The surface covered by the binder, on a transposase IS200-like domain-containing protein from Bacteroidota, consisted mainly of an aromatic loop and a neighbouring helix bearing hydrophobic and basic side chains. The binder was a 114-residue nanobody, numbered here sequentially rather than by an antibody scheme. All structures were predicted, and every binding outcome was computed from them rather than measured.

Target sequence: MQLTANSNDTYFVTLTIVYWIDIFTRLQYKDMIIGNLEYCRKEKGLEIFSYVIMTNHLHLIARSTKKTLSNVLRDFKTFTSKELYKAIKENPQESRKRWMIKLFENAGKLNKLNKNFQVWQNKNQPIIMSNYKQFLVKQNYIHQNPVLAGFVANDFEYLYSSAGEDSPLIVDEY

Starting design: QVQLVESGGGLVQAGGSLRLSCAASGSTISDYVMGWYRQAPGKQRELVAAIIDDGSTAYADSVKGRFTLSRDNAKNTVYLQMNSLKPEDTAVYYCNVASKEIYWGQGTQVTVSS

In silico complex, binder last:
Amino acid sequence: MQLTANSNDTYFVTLTIVYWIDIFTRLQYKDMIIGNLEYCRKEKGLEIFSYVIMTNHLHLIARSTKKTLSNVLRDFKTFTSKELYKAIKENPQESRKRWMIKLFENAGKLNKLNKNFQVWQNKNQPIIMSNYKQFLVKQNYIHQNPVLAGFVANDFEYLYSSAGEDSPLIVDEY
Amino acid sequence: QVQLVESGGGLVQAGGSLRLSCAASGSTISDYVMGWYRQAPGKQRELVAAIIDDGSTAYADSVKGRFTLSRDNAKNTVYLQMNSLKPEDTAVYYCNVASKEIYWGQGTQVTVSS
């Protein structure tokens, strides 16, 4: 299911790495995502009401105030794809680089646009937030992801989540 | 159109071994990326192992050295040999073929008891 092009509605979206590769086990790559989300908030009209960065995917509850959300997410994916690809290739501490790069390049070849590489799956799996109750349900899902995955005992202990006490990303009020 | 059938799952004690098989029909698998994924209850699906079109393989860090992925092009089948199994390997294992479209098998259960 794809976002509608002309909606200013709030959506729950899931952005997933190709082949479900666990690239975000390294904090460096999570920090790159944070920096780009901050840029989109500051410069592209992105509002983020909840988030979590897991090992192979990112959940957001988000809206766009300037462009469509679909356009902002496309720009985000395009830029972070280039940054992540380059960072992984050049990271001397990244033991997984050889096969990760091969899979990214293979995903690019299989893309209908015949790209040199691809880091993100094409779909965002949008779910519209029609009311505050739906928002609370999805926010709780987002915040409980790291607890259910066994990373932390309590949601406020996970750094890369809007529930985190020390979250590096300050979210917007819904 | 590609159809995938997984087999070889089951119950095994920790330290034991299983071999998963994924038979593909409808197309030759040597031109695709094929892999095994797993999903435990309440967890996100994750890549376990993949083999790409040049025959090179990739493994998740959690299984490296214990699992071996191989391909038999004559039988249109990929295998995942799983040795030194641990309880945390318990999951449904899915075969996947990535081409212009992504095809999934129905999954095979692997349960590792302590």

In the starting model, the target's loop residues Tyr19 and Trp20 met binder Val33 in CDR1, Ala98 in CDR3, and Tyr37 and Trp104 in the framework. CDR2 faced the helix, with binder Ile52 against target Lys102 and Leu103, and binder Ala58 against target Trp99. Each variant was made by editing the binder in the best design so far.

The I52D/Y59L variant showed greatly reduced predicted binding to the target. Binder Ile52 had rested on target Lys102 and Leu103, whereas Tyr59, also in CDR2, had only grazed target Trp99. The variant could not be placed reliably, so its contacts were unknown. Burying a carboxylate beside a leucine was plausibly costly, but the edits were not separated.

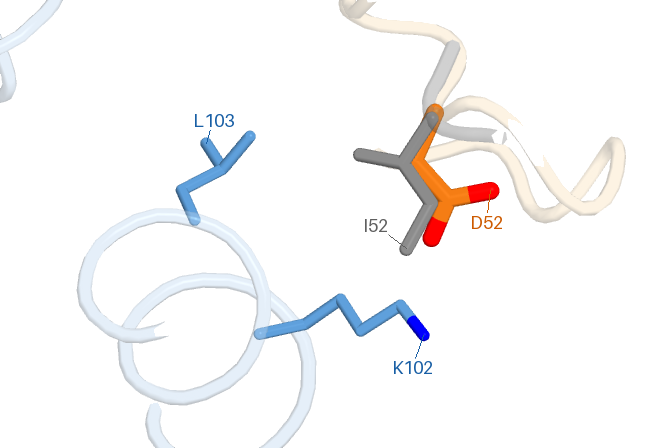
The I52D edit beside target Lys102 and Leu103, with the old side chain in gray, the new one in orange and target residues in blue. Each close-up shows one of several predicted models, with close polar atoms joined by dashes; the text counts only contacts that most of the models share.

With A50S and A58G in CDR2, the predicted affinity of the binder fell. Binder Ala50 had made no consistent contact, while Ala58 had lain against target Trp99. No dependable binding mode emerged. Glycine removed the methyl group facing the indole and may have loosened the backbone, although a cost from the serine could not be excluded.

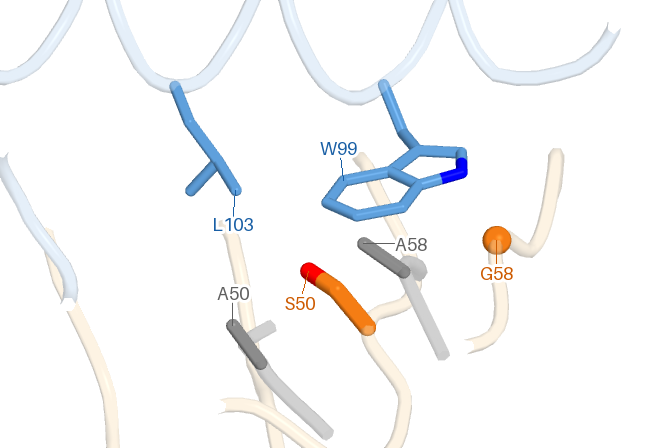
The A58G and A50S edits, with target Trp99 and Leu103.

In the models, S99T in CDR3 rendered the binder stickier toward the target. Serine and threonine alike only brushed target Leu110, so the contacts did not explain the gain. The edit was carried forward.

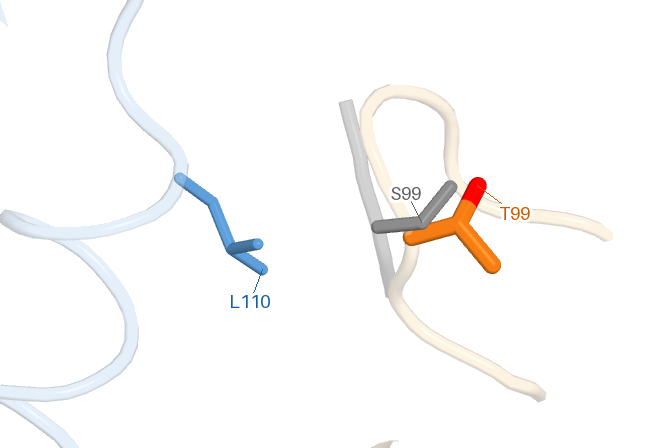
The S99T edit beside target Leu110.

The CDR2 pair D54N and A58L was evaluated for its effect on binding, and the prediction was strongly unfavorable. Binder Asp54 had formed a salt bridge with target Lys102, whereas the neutral asparagine found no lasting partner. Binder Leu58 reached target Leu103 as well as Trp99. Either the lost charge or crowding by the leucine could have been responsible.

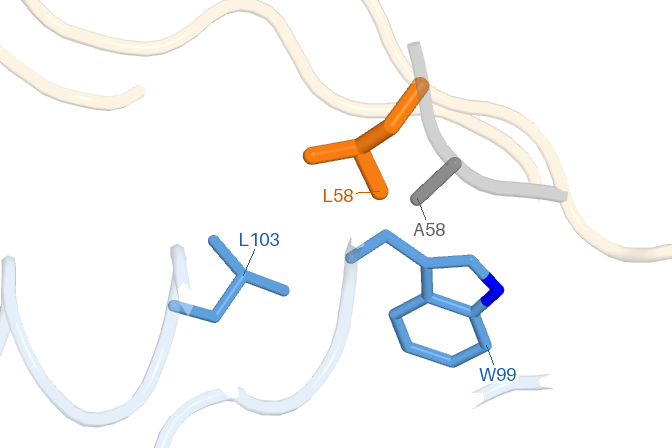
The A58L edit, with target Trp99 and Leu103.

As a result of I102Y in CDR3, predicted affinity increased. The isoleucine had scarcely reached target Trp20, but the tyrosine lay against target Tyr19, Trp20 and Gln121 and hydrogen-bonded to the Tyr19 backbone. Binder Tyr37 also gained a hydrogen bond to that backbone. A longer, hydroxyl-bearing aromatic side chain appeared to suit a loop offering both rings and backbone polar groups. This variant became the best design so far.

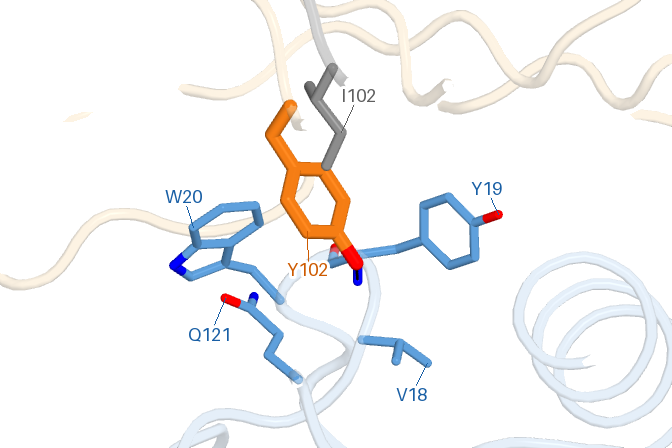
The I102Y edit, with target Val18, Tyr19, Trp20 and Gln121.

The D54Y/Y59I variant showed improved predicted binding to the target. In CDR2, Tyr54 gave up the salt bridge to target Lys102 without finding a stable replacement, and Ile59 remained at the fringe of target Trp99. Binder Asp53 lost its salt bridge to target Lys109 and was now paired with Lys102. In the framework, Gln44 gained a hydrogen bond to target Asp22, Arg45 settled against target Trp20, and Leu47 formed a main-chain hydrogen bond with the Trp20 backbone, while Tyr37 lost its bond to target Tyr19. The benefit may therefore have come from a reseating of the binder. Both edits were kept, though neither could be credited alone.

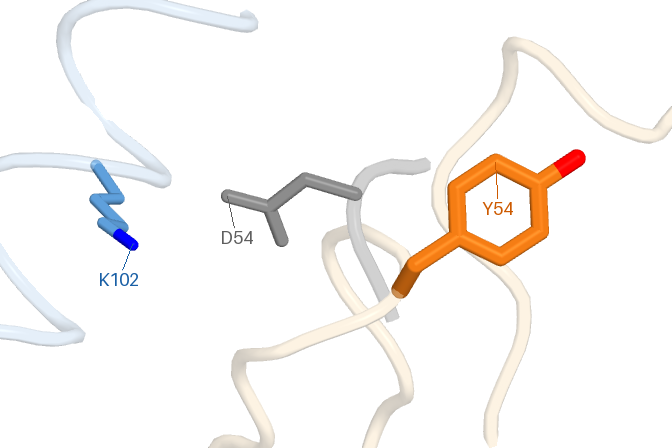
The D54Y edit beside target Lys102.

With D53N in CDR2 and Y102F in CDR3, computed affinity fell. Binder Asn53 did not maintain the salt bridge to target Lys102. Binder Phe102 still met target Tyr19 and Trp20 but lacked the backbone hydrogen bond and the contact with target Gln121. The bond from binder Gln44 to target Asp22 also disappeared. Each edit removed a polar interaction, and their shares of the loss were unresolved.

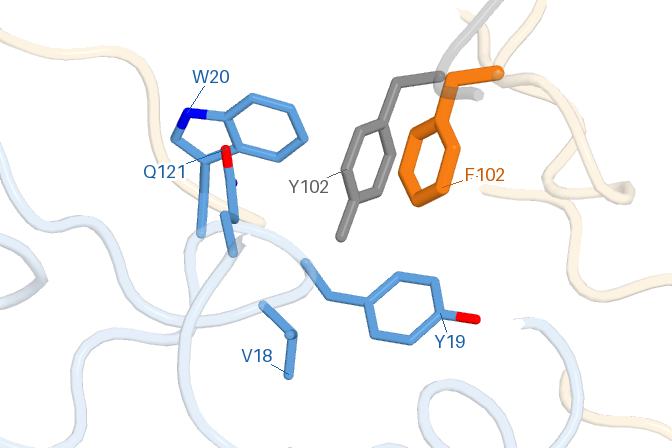
The Y102F edit, with target Val18, Tyr19, Trp20 and Gln121.

Together, the CDR3 edits A98M and Y102I left the modelled binder about as sticky as before. Binder Ile102 lost the tyrosine's contacts, while Met98 touched target Trp20 in addition to Tyr19. Binder Leu47 gained contact with target Ile21, and binder Gln44 lost its bond to target Asp22. New packing may have offset the losses, but the variant was not adopted.

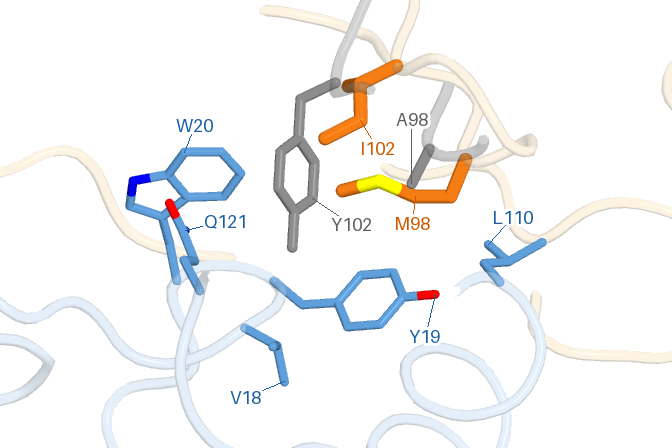
The Y102I and A98M edits, with target Val18, Tyr19, Trp20, Leu110 and Gln121.

When I52L in CDR2 was evaluated with A98M in CDR3, the predicted effect on binding was strongly unfavorable. Binder Ile52 had by now spanned target Trp99, Lys102 and Leu103, and leucine lost the tryptophan contact. Binder Met98, like alanine, met only target Tyr19. Binder Val33 came away from target Tyr19 and Leu103, and the Gln44 bond to target Asp22 was absent. Altered branching at position 52 may have spoiled a close fit, although the methionine could also have contributed.

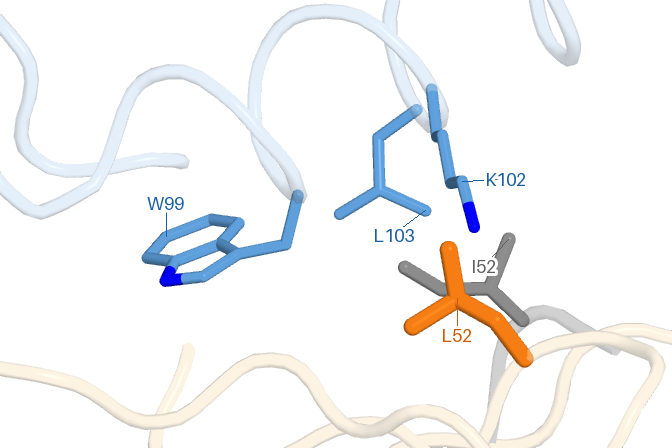
The I52L edit, with target Trp99, Lys102 and Leu103.

As a result of I52N alone, predicted affinity decreased sharply. The asparagine traded packing against target Trp99, Lys102 and Leu103 for a hydrogen bond to target Asn106. Binder Tyr37, Lys43 and Asp53 also gained hydrogen bonds, but the framework links from Gln44 to target Asp22 and from Arg45 and Leu47 to target Trp20 were lost. New polar contacts apparently could not replace a hydrophobic side chain on this face of the helix.

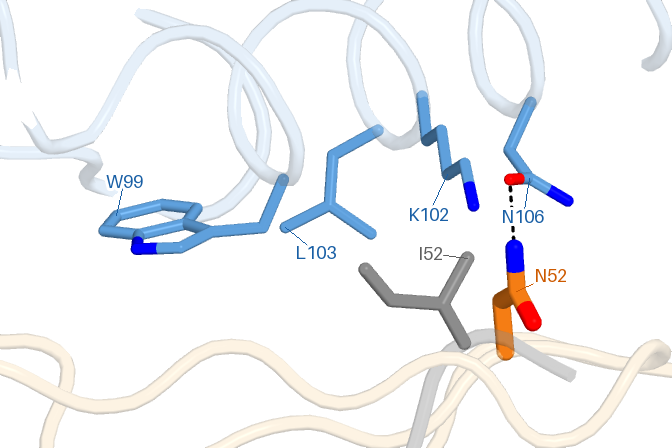
The I52N edit, with target Trp99, Lys102, Leu103 and Asn106.

The T57S/T99I variant showed essentially unchanged predicted binding. Before and after the edits, CDR2 position 57 only skimmed target Trp99, and CDR3 position 99 stayed at the edge of target Leu110. Such marginal contacts were consistent with the neutral outcome, and neither edit was retained.

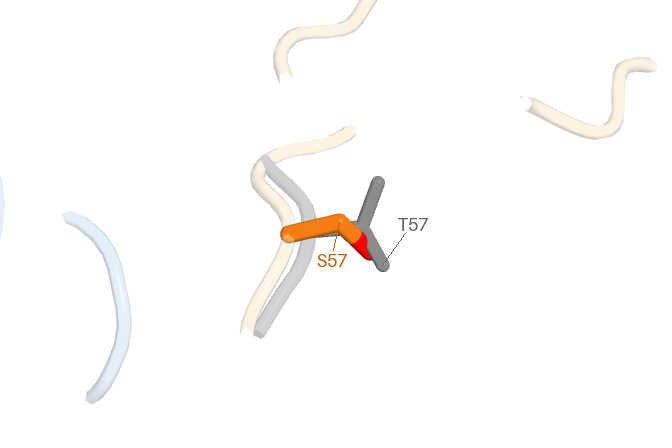
The T57S edit, with no target residue near enough to be drawn.

With D53I in CDR2, the expected affinity for the target fell. The salt bridge to target Lys102 gave way to a glancing contact with target Asn106. Binder Ser56 also stopped packing against that lysine, and binder Gln44 lost its bond to target Asp22. Together with the earlier variant containing D53N, this suggested that a negative charge was useful here.

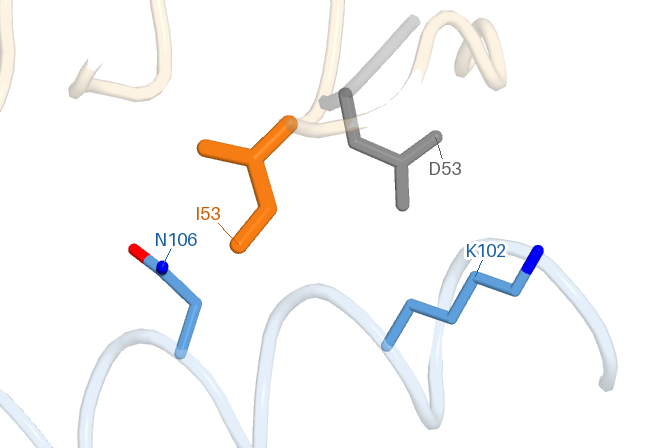
The D53I edit, with target Lys102 and Asn106.

V33W in CDR1 and A58V in CDR2 were predicted to render the binder far less sticky. Binder Val33 had sat among target Tyr19, Leu103 and Asn106, and binder Ala58 against target Trp99. The variant yielded no trustworthy arrangement of the complex. Both edits added bulk at sites already in contact, so crowding at either was a reasonable inference.

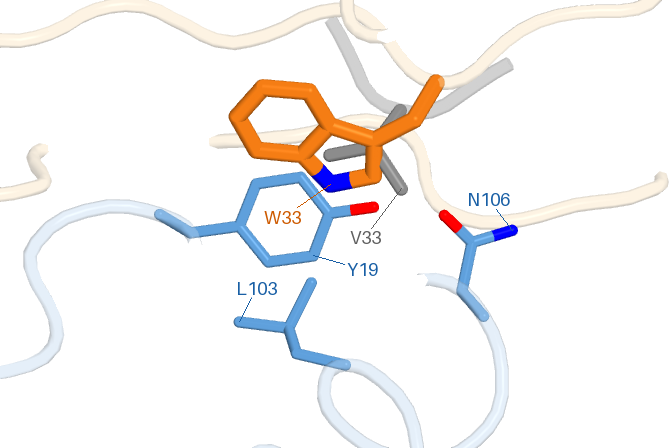
The V33W edit, with target Tyr19, Leu103 and Asn106.

S56R in CDR2 was evaluated for its effect on binding, and the computed result was unfavorable. The serine had both touched and hydrogen-bonded to target Lys102. Arginine kept the packing but lost the bond and brought a positive charge close to the lysine, which probably caused repulsion. Binder Gln44 again lost its bond to target Asp22.

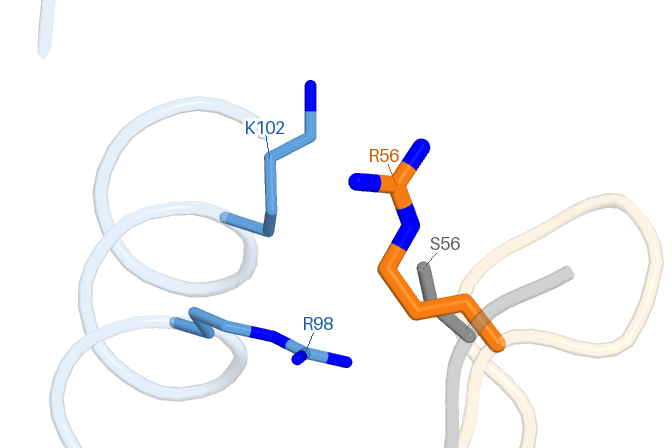
The S56R edit, with target Arg98 and Lys102.

As a result of A58D in CDR2, predicted affinity decreased greatly. The binder could no longer be positioned with confidence, leaving no new contacts to interpret. The alanine had lain against target Trp99, where a larger, charged group would probably fit poorly and be costly to strip of water.

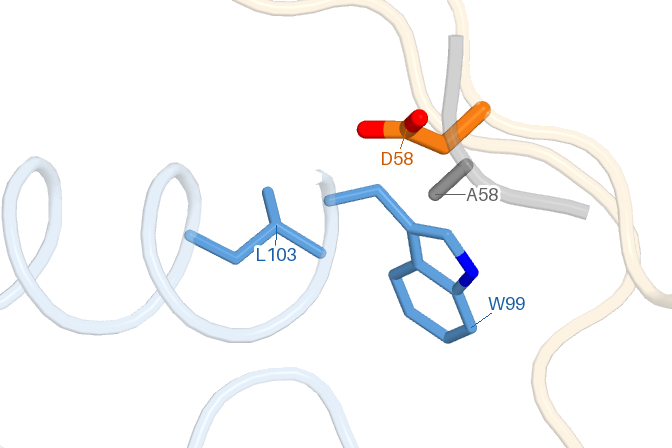
The A58D edit, with target Trp99 and Leu103.

The A98M variant showed reduced predicted binding. At this CDR3 position, methionine contacted target Tyr19 just as alanine had, and the bond from binder Gln44 to target Asp22 was lost. The added contact with target Trp20, seen when A98M accompanied Y102I, did not appear. The value of the longer side chain may thus have depended on the room left by binder residue 102.

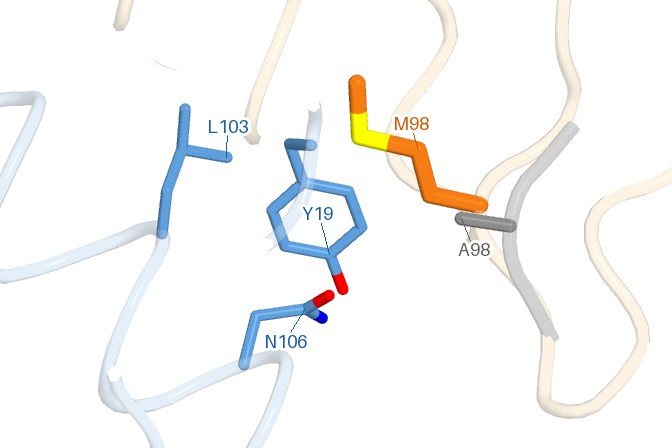
The A98M edit, with target Tyr19, Leu103 and Asn106.

With E101D in CDR3, predicted affinity stayed about where it was. The glutamate had hardly touched target Lys123, and the shorter aspartate made no persistent contact. Binder Gln44 lost its bond to target Asp22 here too, suggesting that this loss alone did not account for the poorer variants. The edit was not kept.

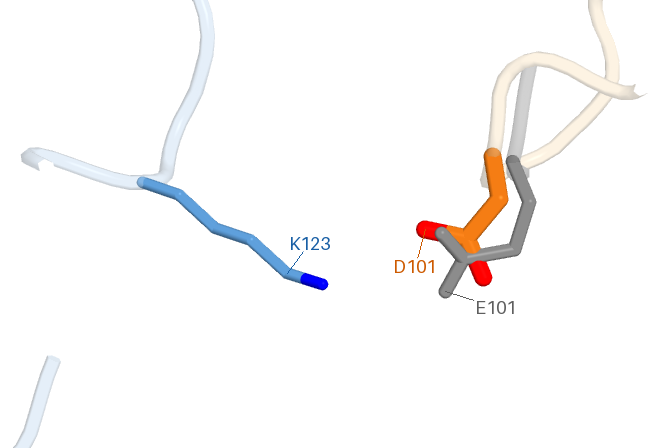
The E101D edit beside target Lys123.

On its own, A58L in CDR2 rendered the binder much less sticky in the models. Leucine still lay against target Trp99, but the framework contacts changed. Binder Gln44 and Glu46 no longer engaged target Asp22, binder Arg45 left target Trp20, and binder Tyr37 regained its bond to the target Tyr19 backbone. The larger side chain may have levered the binder out of position, which would also fit the earlier D54N/A58L result.

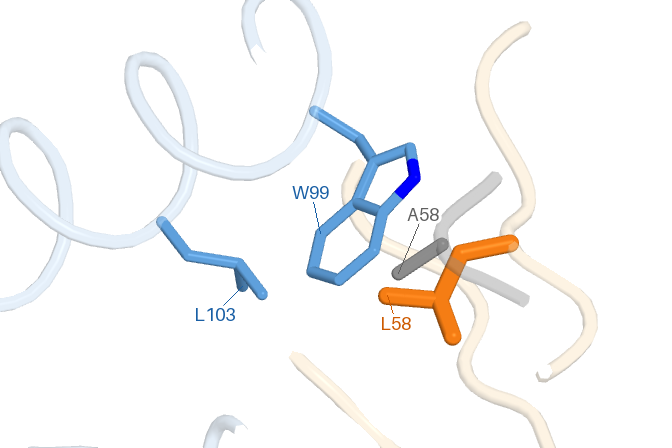
The A58L edit beside target Trp99 and Leu103.

The best design overall carried D54Y, Y59I, S99T and I102Y. It was predicted to bind far better than the starting design, and its interface was modelled with confidence.

Final design: QVQLVESGGGLVQAGGSLRLSCAASGSTISDYVMGWYRQAPGKQRELVAAIIDYGSTAIADSVKGRFTLSRDNAKNTVYLQMNSLKPEDTAVYYCNVATKEYYWGQGTQVTVSS

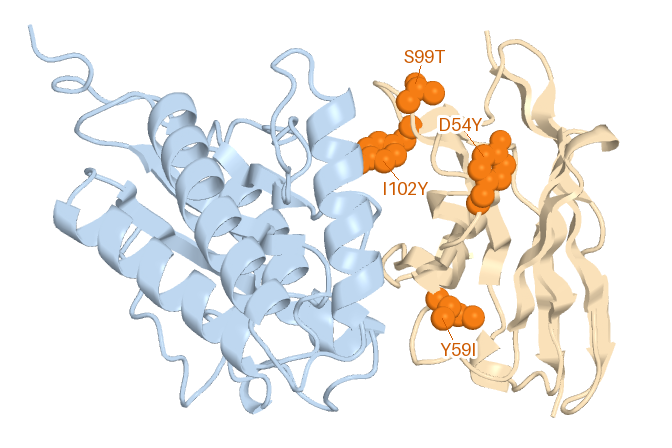
The whole final complex, with the target in pale blue, the binder in pale orange and side chains that differ from the start as orange spheres.

Against the target's helix, the predictions favored closely fitted nonpolar side chains: isoleucine at binder position 52, across target Trp99, Lys102 and Leu103, and alanine at position 58, against Trp99. Every variant that altered either fared worse. Around target Lys102, they favored an acidic residue at binder position 53 and a small hydrogen-bonding one at 56. Against the target's Tyr19 and Trp20 loop, they favored tyrosine at binder position 102 paired with alanine at 98, although isoleucine paired with methionine did about as well. Binder Val33 bridged loop and helix, and framework Tyr37, Arg45, Leu47 and Trp104 also contacted the loop, but none of these was tested alone.

At the binder's margins, Thr99 and the Tyr54/Ile59 pair were favored despite little direct contact, and the edits tried at 57 and 101 were tolerated. The predictions argued against polar residues at 52, bulk or negative charge at 58, loss of the acid at 53, positive charge at 56, and methionine at 98 alongside binder Tyr102.